The target was aspartate 1-decarboxylase.

Target sequence: MNIEVLKSKIHRVSVTGADLDYIGSITVDEALLDAANMIEGEKVAIVNVNNGERFETYIIKGKRNSGEITLNGPAARRVQRGDIIIIISYATMDFEAAKTFKPWIVFPDEKTNRIA

Starting minibinder sequence: GEEEEEAELEAMKEELRAYFREEVSPAMQEQMFHLVDLAEDVDSLRLLRSLFERHRDEYVAIYDGR

A model of the two together, with the target as the first chain:
Amino acid sequence: MNIEVLKSKIHRVSVTGADLDYIGSITVDEALLDAANMIEGEKVAIVNVNNGERFETYIIKGKRNSGEITLNGPAARRVQRGDIIIIISYATMDFEAAKTFKPWIVFPDEKTNRIA
Amino acid sequence: GEEEEEAELEAMKEELRAYFREEVSPAMQEQMFHLVDLAEDVDSLRLLRSLFERHRDEYVAIYDGR
Repeated sequence: MNIEVLKSKIHRVSVTGADLDYIGSITVDEALLDAANMIEGEKVAIVNVNNGERFETYIIKGKRNSGEITLNGPAARRVQRGDIIIIISYATMDFEAAKTFKPWIVFPDEKTNRIA
Repeated sequence: GEEEEEAELEAMKEELRAYFREEVSPAMQEQMFHLVDLAEDVDSLRLLRSLFERHRDEYVAIYDGR
């Protein structure tokens, strides 16, 4: 049987922008995406630590090493600049494979959104 | 020069890989080596080590269990 399990998590980054007039998405620094093994277009859940909002969107690649975290479109109404968020993606896999699967979890520097 | 800087980067990468071989489980090593491979300068490697040390207990809880 197949189950859905945690695949990747970017744990605690600071929102650097909110653009209501853009297509609904989240723009994420490419270096963070590479570190967490995430790709452009990937569906993610966003949890806002400051206000408790939870929603889903998809990734747009941002400039490498910029520290950019921008919530676009309707998602922009669920954040303020400086809010701390968690970005989570899931994978569907066979139950037995899931028992040994290890997720890609990164803990960036909250001030700069840099990891490495 | 440039050759010395490249050698320093590669030496620090190997030093950090050896550190993680001793400090984390084999499953966690894959993730940490991935981050080492992505680093483009020695300051990035220093940041990586600093962030690992800050979150060590969280990493152990996730990958080494209960």

All structures and binding outcomes described here were computed, and none was measured.

The first mutant combined Gln31→Asn in the binder's second helix with Leu51→Tyr in its third. Gln31 had rested against target Trp104 and hydrogen-bonded to the backbone of Ile105, while Leu51 had touched target Pro108, Asp109 and Ile115. The pair was predicted to be harmful, and the starting design remained the running best. No reliable binding geometry emerged, so either the shorter amide or the bulkier ring could have been responsible.

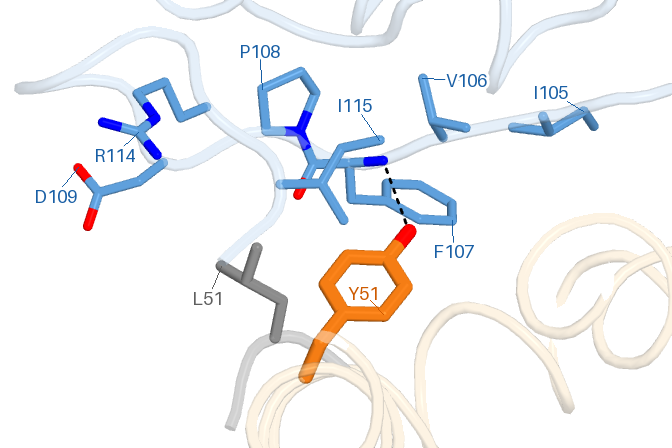
Leu51→Tyr, with the old side chain in gray, the new in orange, and target residues including Pro108, Asp109 and Ile115 in blue. The close-ups each come from a single predicted structure, whose polar contacts are dashed; the discussion ignores those that don't recur across predictions.

Leu51→Tyr was next paired with Glu58→Arg, at a third-helix position that had leaned on target Phe107. This mutant outperformed the starting design in silico and became the running best. Tyr51 hydrogen-bonded to the backbone of target Phe107 and lay against Phe107 and Ile115, while Arg58 kept the Phe107 contact. Binder Tyr59 also gained a hydrogen bond to the backbone of target Ile105. Tyrosine plausibly suited a site offering both nonpolar surface and an available backbone, although neither mutation was tested alone.

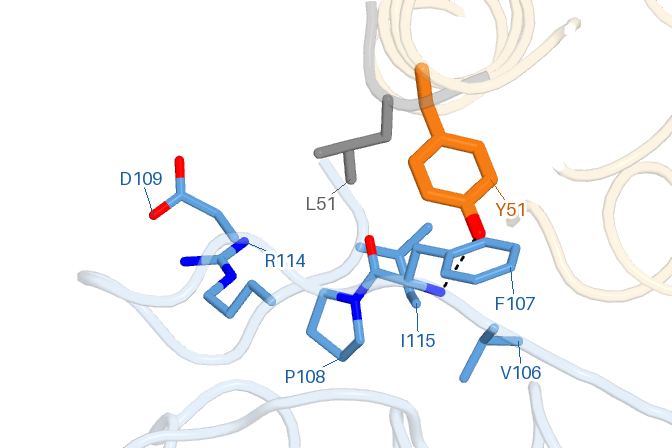
Leu51→Tyr beside target Phe107, Pro108, Asp109 and Ile115.

His34→Asn, Arg58→Gln and Tyr59→Thr were then introduced together. In the second helix, His34 had hydrogen-bonded to the backbone of target Asp34 and touched Ala35 and Trp104. Arg58 and Tyr59 had both met target Phe107, with Tyr59 also making its backbone bond. The mutant was predicted to bind far more weakly and was discarded. It could not be placed with confidence, perhaps because the smaller side chains no longer covered the target's aromatic rings.

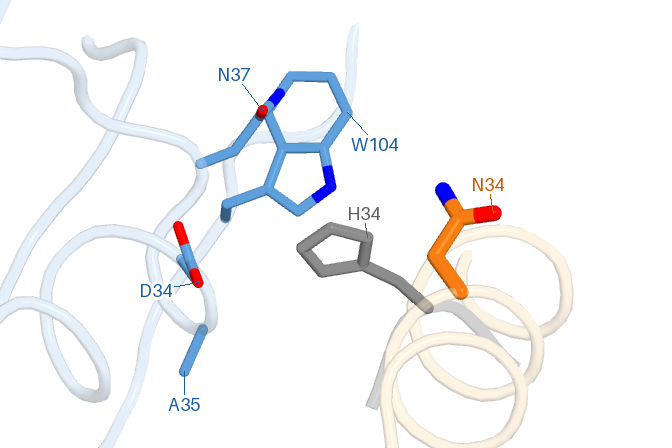
His34→Asn, overlaid on the earlier design's pose, near target Asp34, Ala35 and Trp104.

Another mutant carried Leu35→Gly, Leu38→Ser and His55→Phe. Both second-helix leucines had touched target Ala35, with Leu38 also reaching Asp34, and His55 in the third helix had lain against target Phe107. The combination was computed to be strongly unfavorable. No dependable complex was obtained. Removing the leucines probably cost nonpolar contact, and glycine may have loosened the helix, but the effect of Phe55 could not be separated.

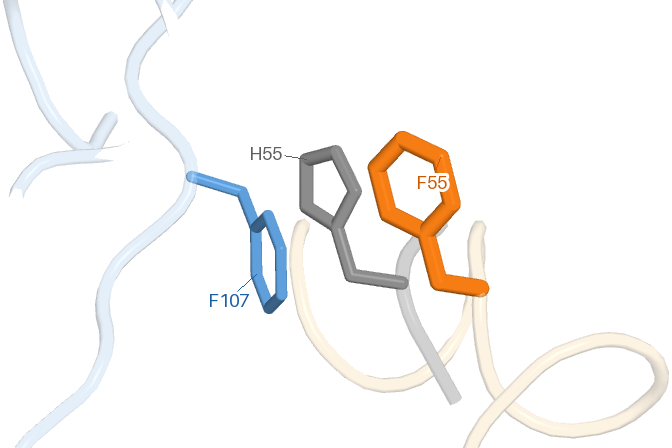
His55→Phe beside target Phe107, superimposed on the earlier design's pose.

Leu38→Val, Leu47→Ser and Tyr51→Phe followed. Leu38 had contacted target Asp34 and Ala35, third-helix Leu47 had touched target Ala116, and Tyr51 had bonded to the backbone of target Phe107. These mutations were predicted to destabilize the complex severely, leaving its arrangement uncertain. Phenylalanine lacks the hydroxyl of tyrosine, so a lost hydrogen bond was one possible cause, alongside the trimming of both leucines.

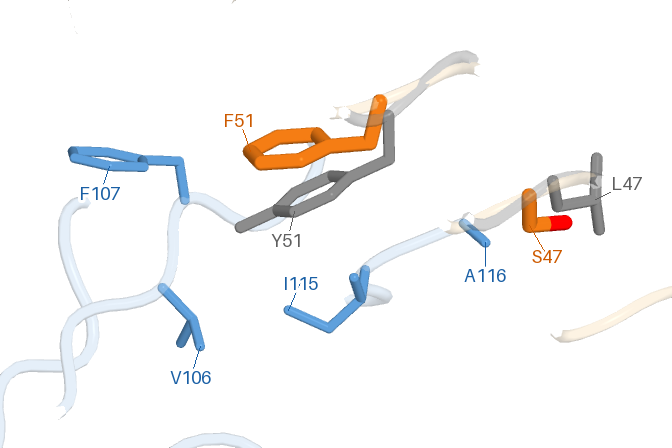
Tyr51→Phe and Leu47→Ser on the earlier design's pose, with target Phe107, Ile115 and Ala116.

Leu38→Ile was combined with Tyr59→Glu, altering the leucine beside target Asp34 and Ala35 and the tyrosine that engaged target Ile105 and Phe107. In silico, the mutant underperformed the running best by a wide margin. Its contacts could not be assigned, but a charged carboxylate would probably have been a poor substitute for a ring on this nonpolar patch.

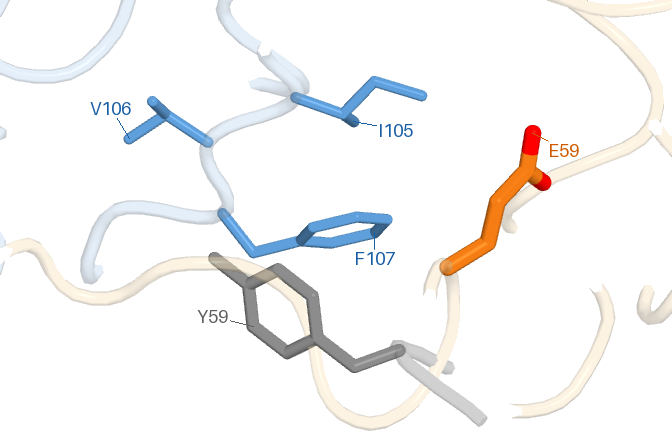
Tyr59→Glu near target Ile105, Val106 and Phe107.

The next mutant contained Glu5→Arg, Ala27→Ser and Ile62→Phe. Glu5, in the first helix, had made no lasting target contact, and Ala27, in a loop, had touched target Lys102. Ile62, in the third helix, had rested on target Ile105 and Phe107. The set was predicted to be helpful, and all three mutations were carried forward. Arg5 still had no steady partner and Ser27 only grazed target Lys102, whereas Phe62 lay against target Leu6, Pro103 and Ile105. The larger ring may have filled this hydrophobic site better, though its contribution was not isolated.

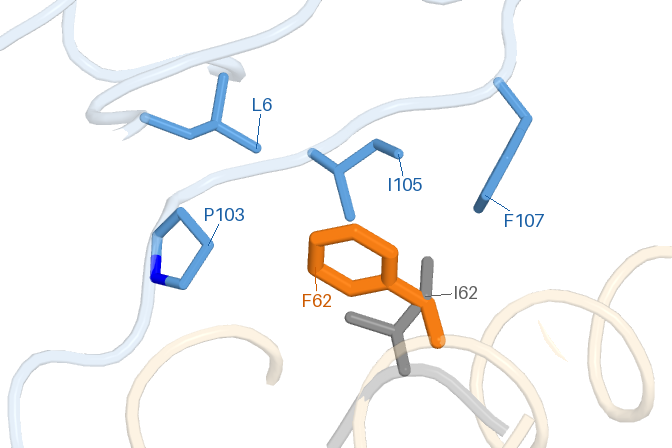
Ile62→Phe among target Leu6, Pro103, Ile105 and Phe107.

Met28→Trp was then tested with Gln31→Asn. Loop residue Met28 had lacked a persistent target contact, while Gln31 by now hydrogen-bonded to the backbone of target Lys102 and Pro103 and touched Trp104. Much weaker binding was predicted, and the running best was retained. As with the earlier Asn31 mutant, no trustworthy placement was found, consistent with asparagine being too short to reach the target backbone.

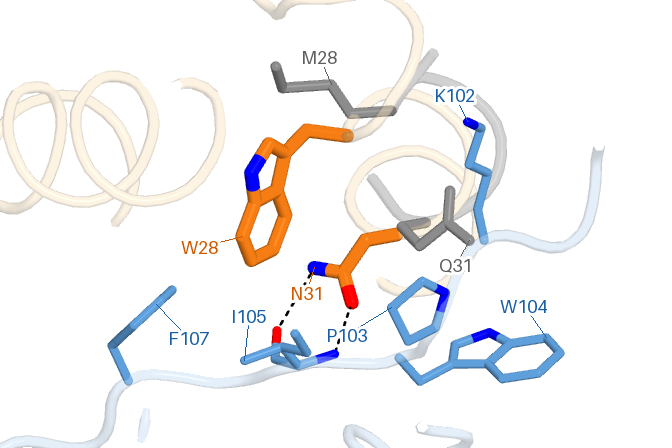
Gln31→Asn and Met28→Trp near target Lys102, Pro103 and Trp104.

Tyr51→Ala came with the reversion Arg58→Glu. Tyr51 had engaged target Phe107 and Ile115, and Arg58 had touched target Phe107 while hydrogen-bonding to His11. The result was computed to be highly unfavorable, with no well-defined interface. Alanine could supply neither the ring nor the hydroxyl, and the charge reversal may have added to the loss.

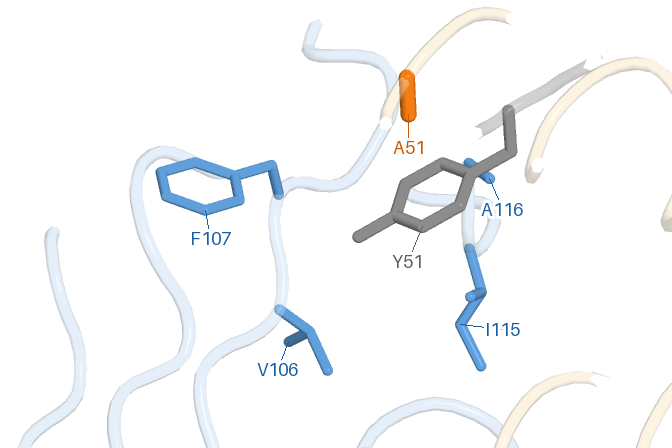
Tyr51→Ala beside target Val106, Phe107, Ile115 and Ala116.

Leu38→Asp and Tyr51→Leu replaced the leucine lying on target Asp34 and Ala35 and the tyrosine bonded to target Phe107. Together they were predicted to be very harmful. The binder's position was unresolved. An aspartate facing target Asp34 might have been repelled, and leucine could not have made the tyrosine's side-chain hydrogen bond.

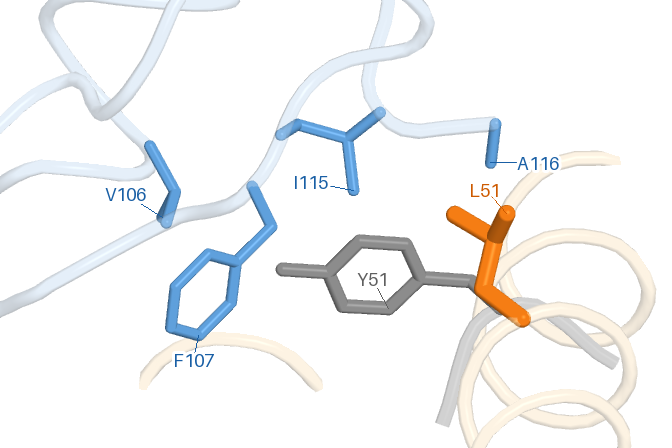
Tyr51→Leu, laid onto the earlier design's pose, near target Phe107 and Ile115.

Leu38→Ile reappeared with Arg58→Asn, affecting the contacts with target Asp34 and Ala35 and with target His11 and Phe107, respectively. This mutant greatly underperformed in silico and yielded no reliable complex. Asparagine may have lacked the reach of arginine, while isoleucine, which branches close to the backbone, may have suited the helix less well than leucine.

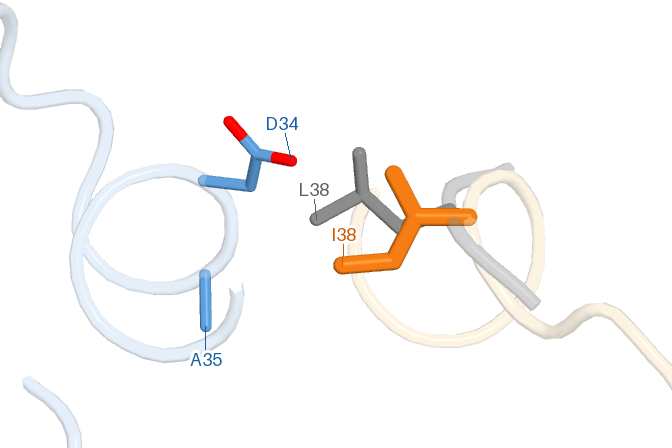
Leu38→Ile beside target Asp34 and Ala35.

Tyr51→Ile was paired with Arg58→Glu, again changing residues that had both lain against target Phe107. A large destabilization of the complex was predicted. No contacts could be read with confidence, but the outcome suggested that more hydrophobic bulk than alanine at binder position 51 was insufficient, at least alongside Glu58.

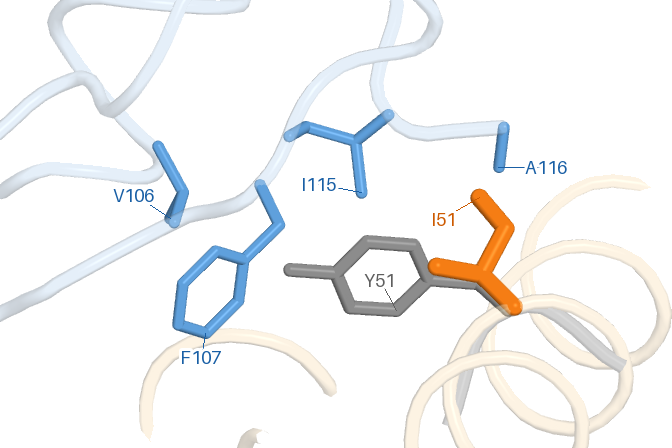
Tyr51→Ile superimposed on the earlier design's pose, with target Phe107 and Ile115.

Gln31→Leu and Tyr51→Val placed aliphatic side chains where the binder had hydrogen-bonded to the target backbone, at Lys102 and Pro103 for the glutamine and at Phe107 for the tyrosine. The mutant was predicted to bind much more weakly. Its geometry remained uncertain, plausibly because neither replacement had a polar group with which to keep those bonds.

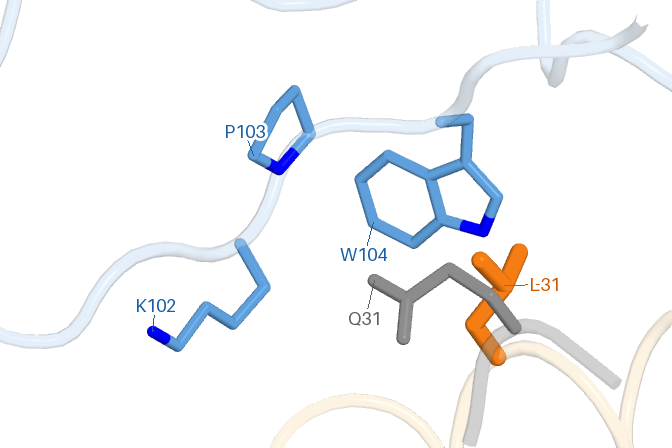
Gln31→Leu on the earlier design's pose, near target Lys102, Pro103 and Trp104.

Arg54→Asp and Phe62→Lys both fell in the third helix. Arg54 had only brushed target Ile115, whereas Phe62 had covered target Leu6, Pro103 and Ile105. The pair was computed to be very unfavorable, and no convincing binding mode emerged. A lysine charge in that hydrophobic site was a likely burden, although the charge reversal at binder position 54 could also have mattered.

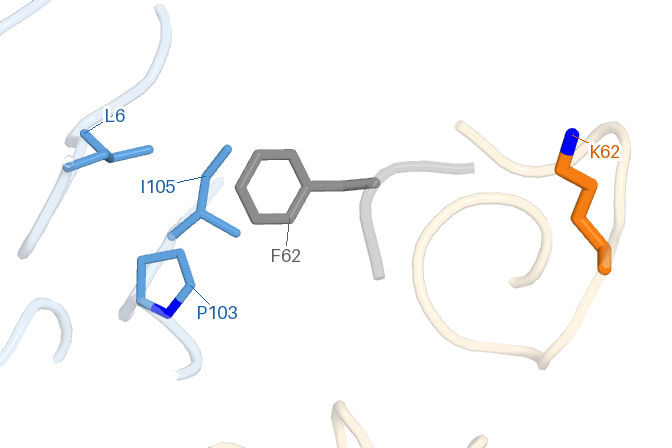
Phe62→Lys overlaid on the earlier design's pose, among target Leu6, Pro103 and Ile105.

Met28→Trp returned, this time with His55→Asn. Met28 had no regular target partner, while His55 had touched target Phe107 and bonded to its backbone. The mutations were predicted to stabilize the complex, and both entered the running best. Trp28 made no steady contact, and Asn55 touched target Phe107 without the hydrogen bond. Binder Tyr59 gained contact with target Ile105, while binder Gln31 lost its bond to target Pro103. These shifts did not clearly explain the gain, but the tolerance of Trp28 here pointed to Asn31 as the liability in their earlier pairing.

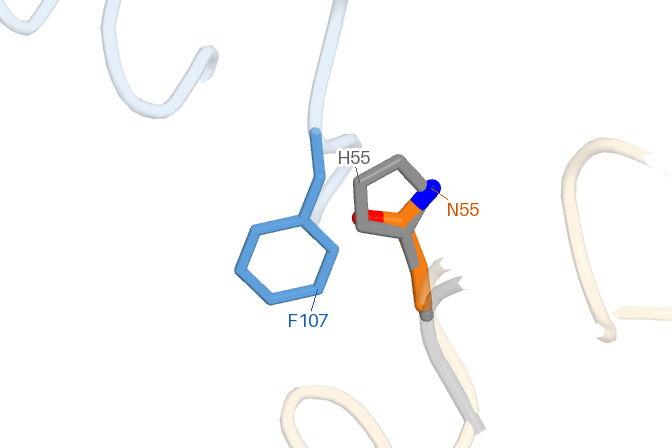
His55→Asn beside target Phe107.

Leu35→Phe and Leu38→Ile were applied to this design, in which Leu35 had touched target Ala35 and Leu38 target Asp34. The mutant underperformed markedly in silico and was not kept. Yet Phe35 reached target Val106 and Ile115 as well as Ala35, Ile38 met target Asp34 and Ala35, and binder Glu40 formed a salt bridge with target Arg64. Binder Tyr59, however, no longer rested on target Ile105. The contacts did not account for so large a decline, although the added bulk may have disturbed the fit of the helices.

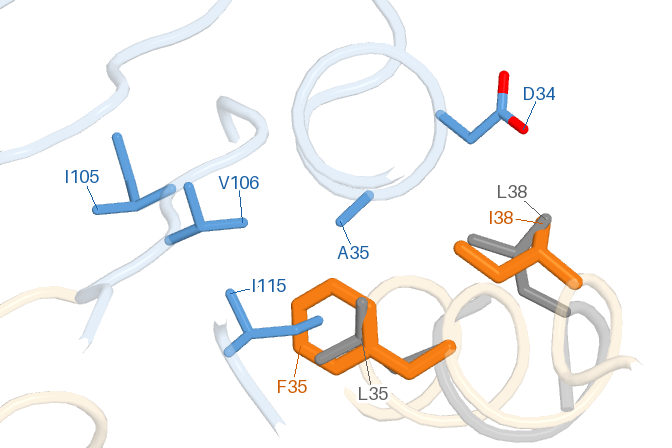
Leu35→Phe and Leu38→Ile with target Asp34, Ala35, Val106 and Ile115.

Leu35→Phe was also combined with Gln31→Arg. Leu35 had sat on target Ala35, and Gln31 had lain against target Lys102 and Trp104, bonding to the backbone of the former. This pairing was predicted to be severely harmful and gave no credible placement. Arginine may have been too long for the site or repelled by target Lys102, and Phe35 again could have crowded the interface.

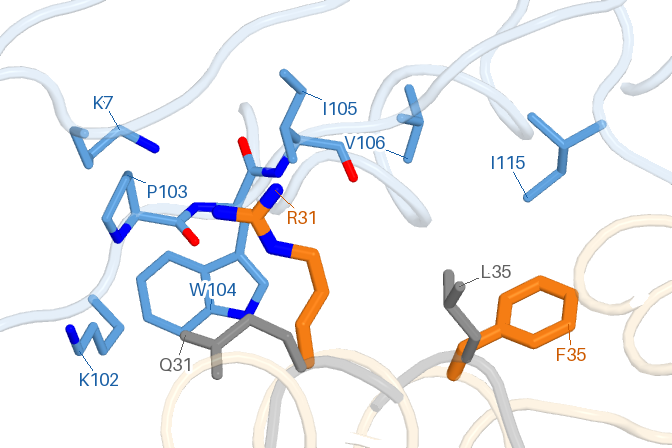
Gln31→Arg and Leu35→Phe on the earlier design's pose, near target Lys102, Trp104 and Val106.

Ser27→Ala and Tyr51→Leu restored two starting residues. Ser27 had skimmed target Lys102, and Tyr51 had held target Phe107 and Ile115. The double reversion was computed to be strongly unfavorable. Ala27 stayed marginal, while Leu51 returned to target Pro108, Asp109 and Ile115 without the bond to Phe107. Binder Trp28 and Ser44 gained contacts, but binder Tyr59 lost both its hydrogen bond and its packing with target Ile105. That bond had first appeared alongside Tyr51, suggesting that Tyr51 helped to seat the third helix.

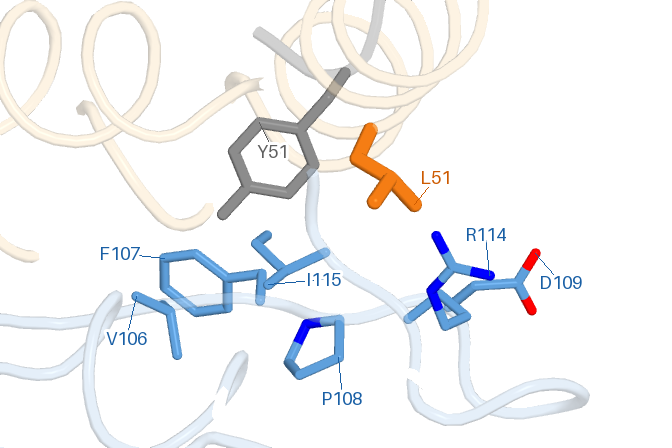
Tyr51→Leu near target Phe107, Pro108, Asp109 and Ile115.

The best design overall therefore carried Glu5→Arg, Ala27→Ser, Met28→Trp, Leu51→Tyr, His55→Asn, Glu58→Arg and Ile62→Phe. It was predicted to bind far more tightly than the starting design, and its interface was modelled with confidence.

Final sequence: GEEEREAELEAMKEELRAYFREEVSPSWQEQMFHLVDLAEDVDSLRLLRSYFERNRDRYVAFYDGR

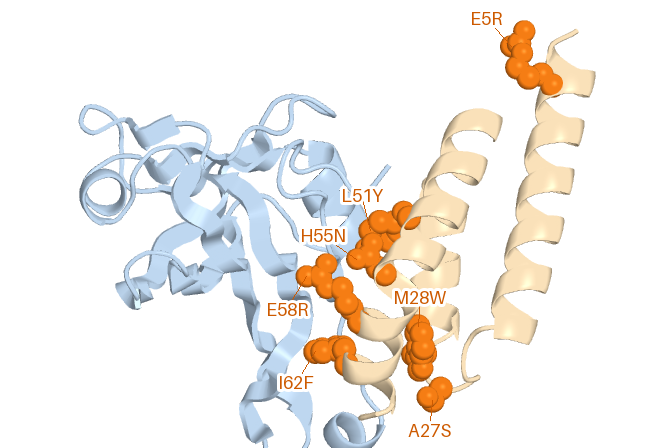
The final complex, with the target in pale blue, the binder in pale orange, and side chains that differ from the start as orange spheres.

Taken together, the predictions favored a binder that followed the target from Lys102 to Phe107, covering its side chains while hydrogen-bonding to its backbone. In the binder's third helix, this meant tyrosines at positions 51, 59 and 63, bonded to target Phe107, Ile105 and Pro103, and a hydrophobic ring at position 62 against target Leu6, Pro103 and Ile105. Binder Asn55 and Arg58 added cover over target Phe107, although Arg58 lay near the like charge of target Arg12, and binder Leu47 reached target Ala116. In the second helix, the favored residues were glutamine at 31 and histidine at 34, both backbone-bonding partners beside target Trp104, and leucines at 35 and 38 against target Ala35 and Asp34.

The predictions disfavored mutants that removed Tyr51 or Tyr59, replaced Gln31, shortened Arg58, reshaped the leucines at 35 and 38, or put charge at binder positions 38, 59 or 62. Because every mutant carried more than one mutation, these preferences for individual positions remained inferences.